Target, a carrier domain-containing protein from Pseudomonadota: MTENKAIWQQTVALIEPFNKKAVPLTEETSFATGLEWDSLTVMDFVAAVEDEFDISISMNLQAEIETVGQLVAVIEKLVNEK

Starting nanobody: EVQLVESGGGLVQPGGSLTLSCAASGFTFSIAYMAWYRQAPGKKRELVAGILLPSLTDYADSVKGRFTISRDNAKNSVYLQMNSLRAEDTAVYYCAADVSPGSFSGEDADYWGQGTLVTVSS

The starting site was largely helical. The binder's CDR2 lay against target L61, E64, A73, V74 and K77, with CDR1 at G69, Q70 and K77, and CDR3 at A73, E76 and K77. Numbering ran sequentially along each chain, without an antibody scheme. All structures and binding effects were computed, and none was measured. Each candidate carried binder mutations on the parent sequence, the best design up to that point.

The first candidate carried I to H at position 31, Y to Q at 33 and P to H at 54. The old residues had touched target G69 and Q70, K77, and E64, respectively. Against the parent sequence, this was predicted to leave a far poorer binder. No reliable pose emerged, perhaps because polar groups had replaced packing surfaces.

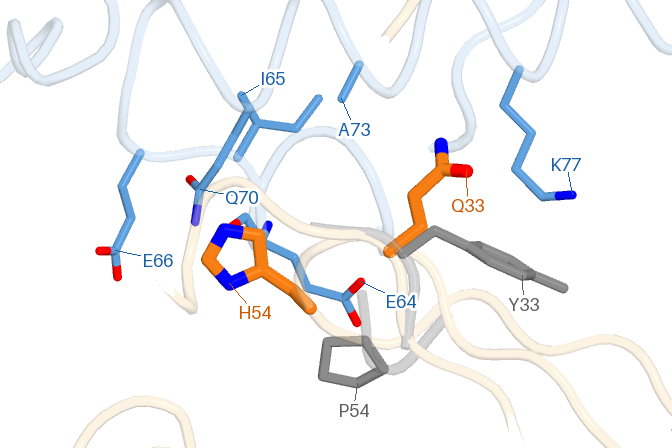
Binder H54 and Q33 overlaid on the parent pose near target E64 and K77, with old side chains gray, new ones orange and target residues blue. Throughout, dashed lines are the polar contacts of just the one model drawn; some don't hold up in repeat predictions, and the text doesn't count them.

Next came I to S at position 31, S to L at 103 and D to R at 108. Only I31 had steady contacts, with target G69 and Q70. With these mutations, the modelled binder held the target far more firmly, and became the parent sequence. The pose shifted: S31 kept those contacts, L103 brushed target W8 and its surroundings, and binder T28 hydrogen-bonded to target E27. R108 had no steady partner, though its charge may have suited this acidic target. No mutation could be credited alone.

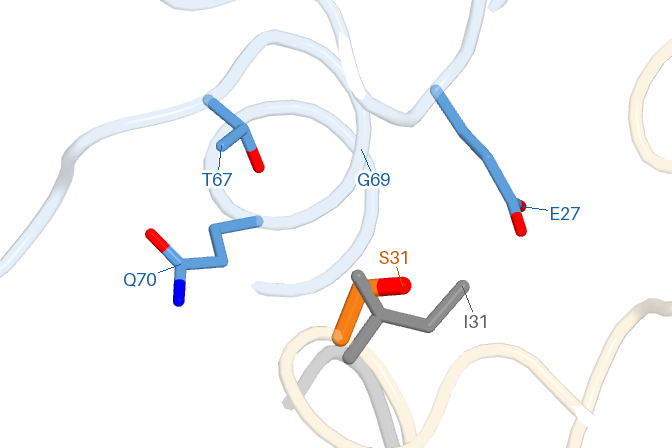
I to S at position 31, beside target E27, G69 and Q70.

S to M at position 100, P to V at 101 and F to L at 104 followed. S100 had grazed target N4, P101 had no steady partner, and F104 had lain on target W8 and T26. This candidate was flagged as probably tighter and became the parent sequence. M100 packed against target V72, L104 against Q9 and R108 against E76, while V101 stayed free. Methionine's longer nonpolar reach plausibly contributed.

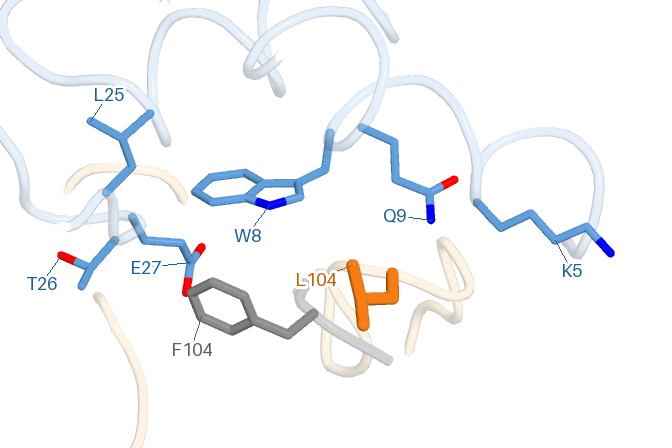
F to L at position 104, near target W8, Q9 and T26.

T to R at position 28, G to I at 106 and R to H at 108 were combined. T28 had hydrogen-bonded to target E27, and R108 had salt-bridged to target E76. Predicted affinity decreased sharply relative to the parent sequence. R28 paired with target E27 and E28, but H108 made no steady contact and binder S31 lost its bond to E27. The new salt bridges apparently did not compensate.

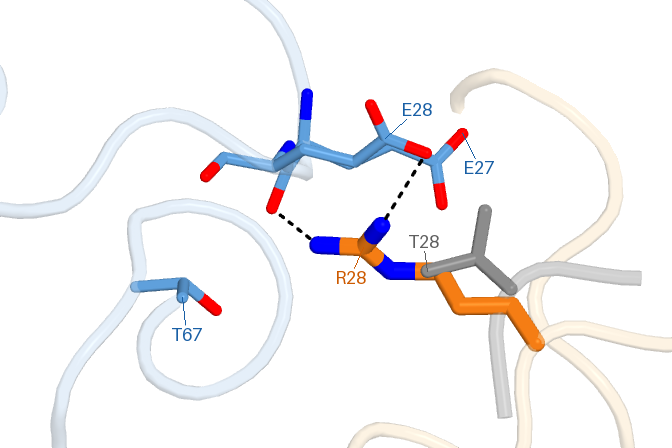
T to R at position 28, near target E27 and E28.

Another candidate took T to N at position 28, S to Y at 55 and G to E at 106. T28 and S55 had hydrogen-bonded to target E27 and E64, respectively. For this variant, binding was expected to deteriorate greatly. It had no dependable pose, possibly reflecting the loss of small hydroxyl side chains beside glutamates.

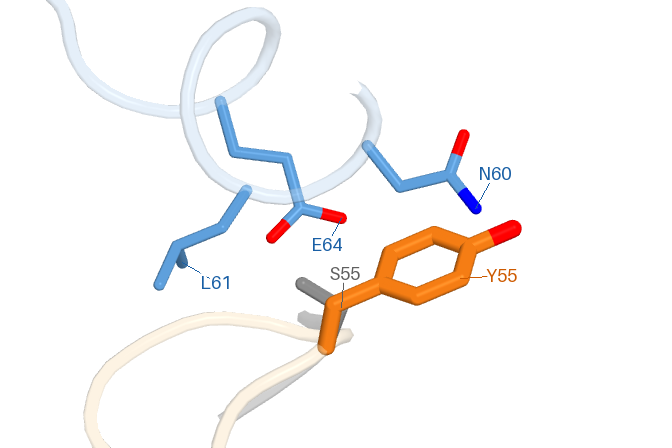
S to Y at position 55, near target N60, L61 and E64.

T to H at position 28, P to F at 54 and L to W at 103 replaced residues touching target E27, E64 and W8. In the computed evaluation, these hurt binding badly. W103 spread over target W8, L25 and T26, but binder L53, M100 and L104 left target L61, V72 and Q9. The larger rings may have displaced existing packing.

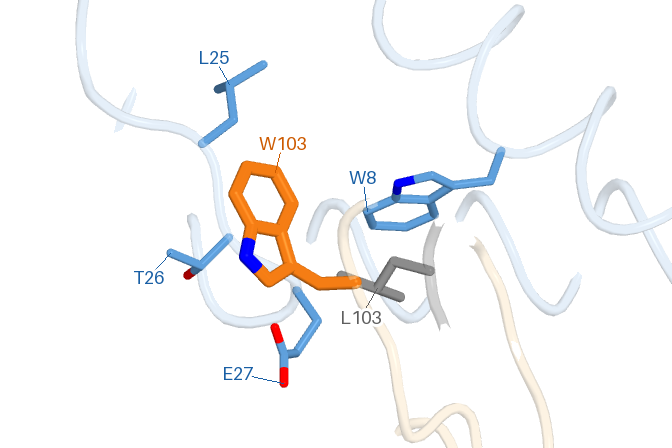
L to W at position 103, near target W8, L25 and T26.

S to D at position 31, S to R at 55 and G to D at 106 came next. The serines had hydrogen-bonded to target E27 and E64. The result was predicted to be a much poorer binder. R55 formed a salt bridge with target E64, but D31 put a negative charge beside target E27, probably trading a hydrogen bond for repulsion.

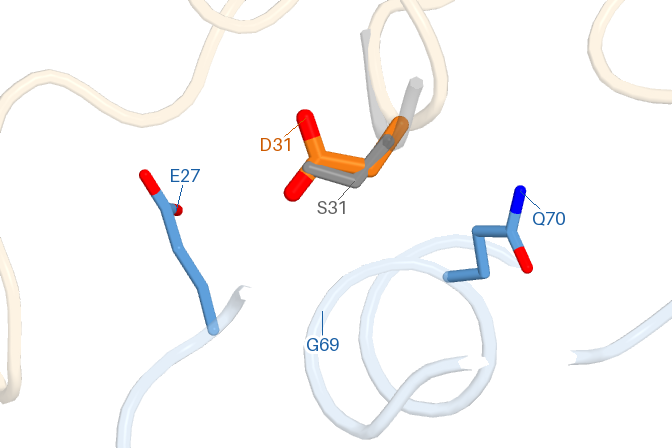
S to D at position 31, beside target E27.

S to T at position 31, S to N at 55 and S to R at 105 altered the same serines and an unengaged one. The modelled binder held the target much less firmly. N55 kept the bonds to target E64, whereas T31 lost the bond to target E27 and binder S30 lost its link to target Q70. Threonine's extra methyl may have fitted poorly.

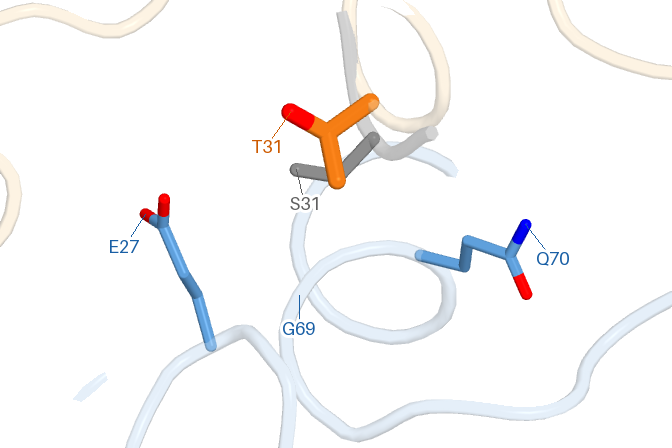
S to T at position 31, beside target E27, G69 and Q70.

L to I at positions 53 and 56 accompanied R to S at 108. Both leucines had touched target L61, and R108 had paired with target E76. This candidate was flagged as probably far looser. The isoleucines kept their contacts and added target V74, but S108 did not engage E76 and binder M100 left target V72. The missing salt bridge was a plausible cause.

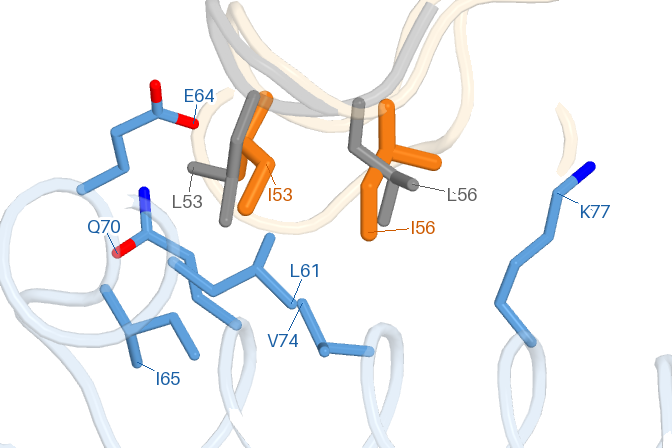
L to I at positions 53 and 56, near target L61 and V74.

P to T at position 54, L to V at 103 and L to Y at 104 changed residues resting on target E64, W8 and E27, and Q9, respectively. Computed affinity fell steeply. T54 hydrogen-bonded to E64, but V103 reached only W8 and Y104 merely skimmed the target, suggesting that CDR3 fitted less snugly.

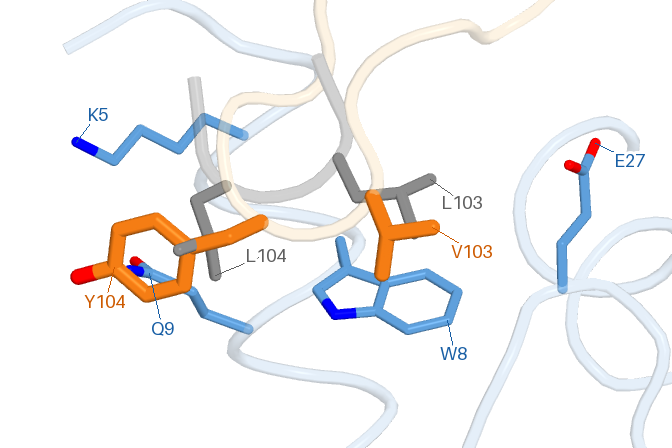
Binder V103 and Y104, near target W8 and Q9.

The same positions then took P to H at 54, L to F at 103 and L to Q at 104. Binding was expected to deteriorate. F103 made broad contact around target W8, but Q104 no longer packed against target Q9, and binder L53 left target L61. Gains at one spot seemed to cost packing elsewhere.

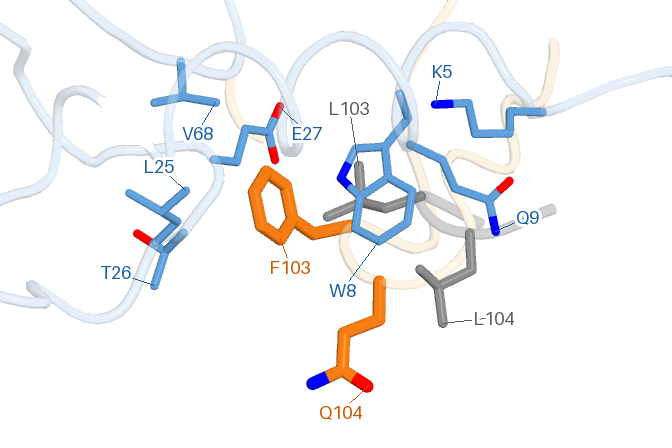
Binder F103 and Q104, near target W8, Q9 and V68.

S to G at position 30, G to S at 106 and R to Y at 108 were evaluated together. S30 had a backbone hydrogen bond with target Q70, and R108 its bridge to target E76. The mutations severely hurt predicted binding. G30 kept the backbone bond, but the pose shifted, Y108 had no steady partner and binder L103 left target W8 and E27. Lost charge or glycine's flexibility could have contributed.

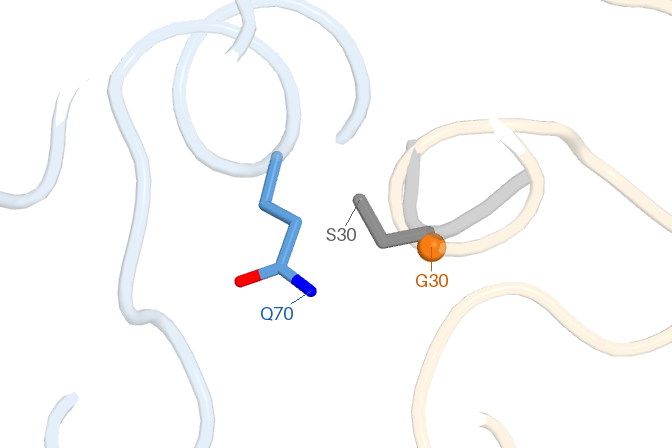
S to G at position 30, beside target Q70.

S to I at position 55, L to Y at 56 and M to K at 100 replaced contacts with target E64, L61 and K77, and V72, respectively. They were predicted to leave a far weaker binder. K100 salt-bridged to target E76 instead of covering V72, I55 kept only the backbone bond of S55's hydrogen bonds, and binder D58 lost its bridge to target K77. The new ion pair apparently could not offset these losses.

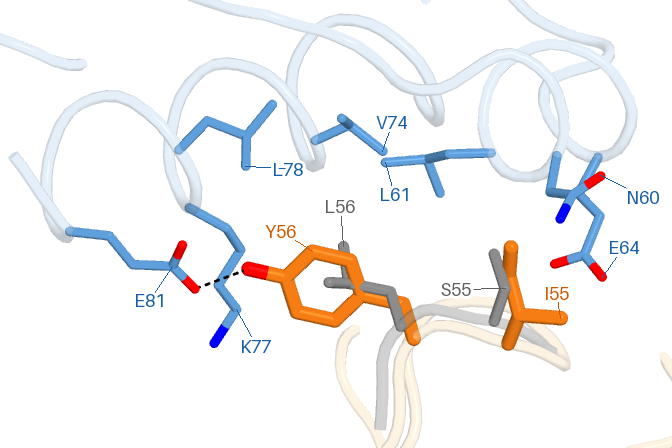
Binder Y56 and I55, near target L61, E64, K77 and E81.

S to N at position 31, L to Y at 104 and S to Y at 105 followed. S31 had bonded to target E27, and L104 had rested on target Q9. In the model, the binder held on far less firmly. N31 hydrogen-bonded to target E27, T67 and Q70, while both tyrosines only grazed the target. Weaker packing at 104 was possible, but the contacts did not explain so large a drop.

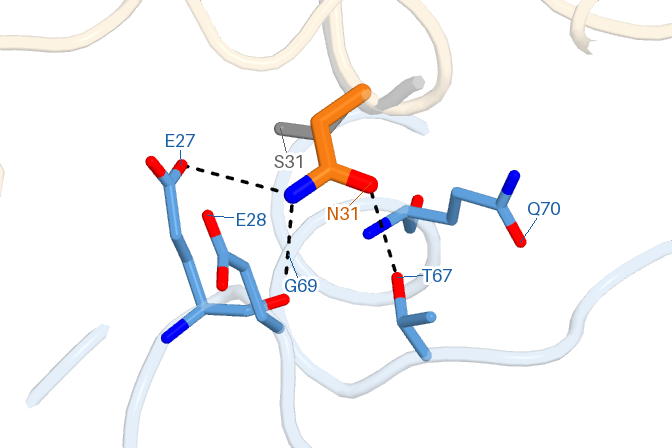
S to N at position 31, near target E27, T67 and Q70.

Next were S to K at position 55, L to Y at 103 and S to D at 105. S55 had bonded to target E64, and L103 had touched target W8 and E27. This candidate was flagged as probably looser. D105 reached target K5, but K55 formed no salt bridge with E64 and Y103 scarcely met W8. Losing the serine's hydrogen bond and the leucine's fit may have mattered.

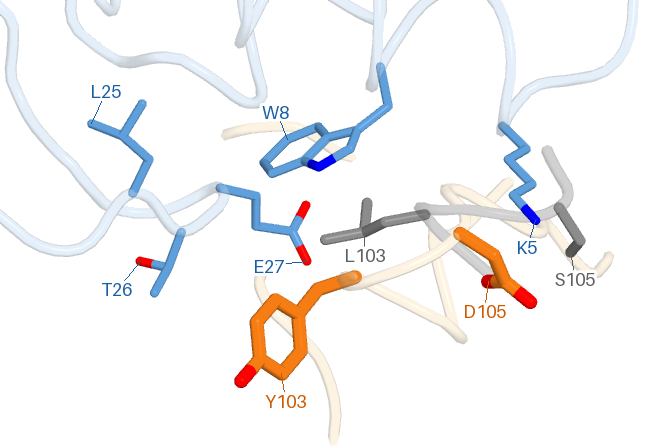
Binder Y103 and D105, near target K5 and W8.

Y to T at position 33, L to D at 52 and G to Y at 106 came together. Y33 had brushed target K77, and L52 had covered target A73 and V74. Predicted affinity decreased greatly. No trustworthy pose was found, though a carboxylate would be expected to suit that nonpolar patch poorly.

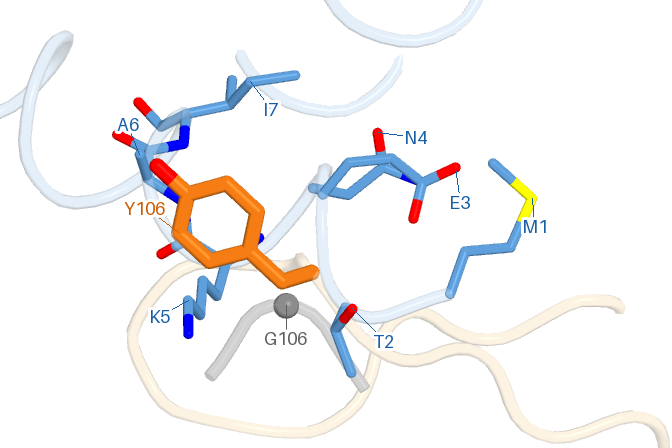
G to Y at position 106, overlaid on the parent pose near target M1 to I7.

T to V at position 28, S to Y at 31 and S to N at 55 replaced hydrogen-bonding partners of target E27 and E64. Binding was expected to worsen greatly. Y31 and N55 preserved their bonds, but V28 only grazed target E28. Valine resembles threonine without its hydroxyl, so the lost bond to E27 was a plausible factor, as was bulk at 31.

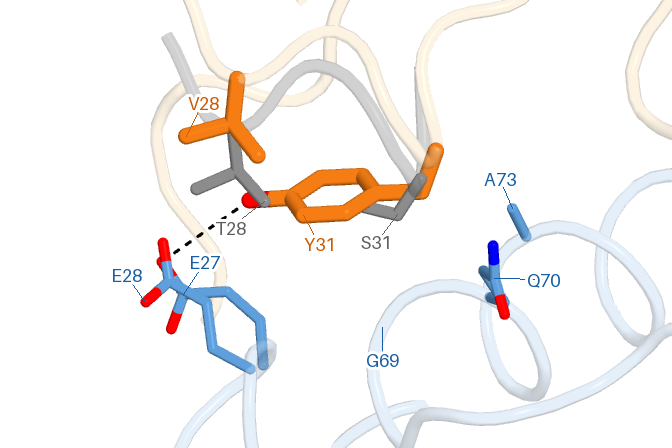
Binder Y31 and V28, near target E27 and E28.

S to K at position 30, L to H at 53 and L to F at 56 were also evaluated. S30 had linked to target Q70, and the leucines had covered target L61, E64 and K77. The mutations badly hurt computed binding. With no reliable pose, disrupted packing around L61 remained only a guess.

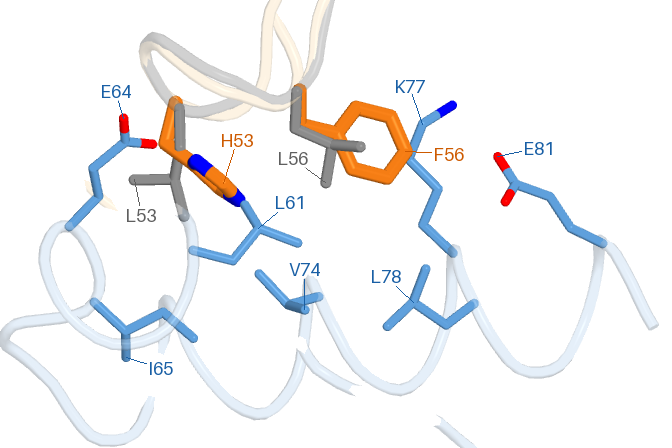
Binder H53 and F56, overlaid on the parent pose near target L61, E64 and K77.

The best design was the third candidate, predicted to bind far better than the start. It carried S31, M100, V101, L103, L104 and R108.

Final sequence: EVQLVESGGGLVQPGGSLTLSCAASGFTFSSAYMAWYRQAPGKKRELVAGILLPSLTDYADSVKGRFTISRDNAKNSVYLQMNSLRAEDTAVYYCAADVMVGLLSGERADYWGQGTLVTVSS

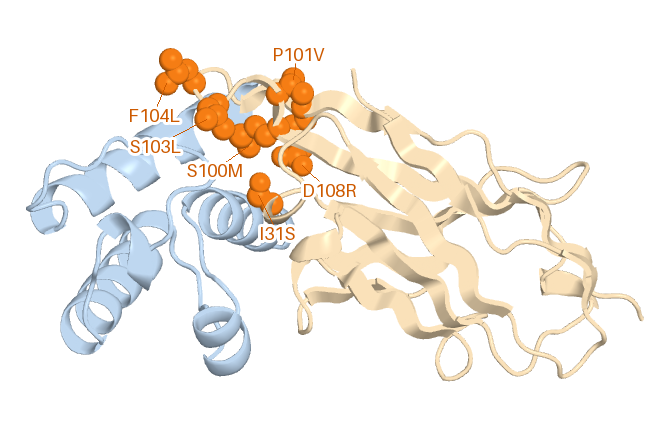
The final complex, with the target pale blue, the binder pale orange and side chains changed from the start as orange spheres.

The predictions favored aliphatic packing flanked by small hydrogen-bonding residues, although mutations always came in groups and individual preferences were inferred. Binder L52, L53 and L56 covered target L61, A73 and V74, while M100, L103 and L104 met target V72, W8 and Q9. Small hydroxyl side chains suited the glutamates, with binder T28 and S31 at target E27, and S55, next to P54, at target E64. Binder S30 linked to target Q70 through a backbone bond, and D58 and R108 supplied opposite charges for target K77 and E76. The predictions disfavored acids at binder positions 31 and 52, aromatic or polar replacements for the interface leucines, and loss of arginine at 108. Extra contacts did not pay when they displaced existing ones.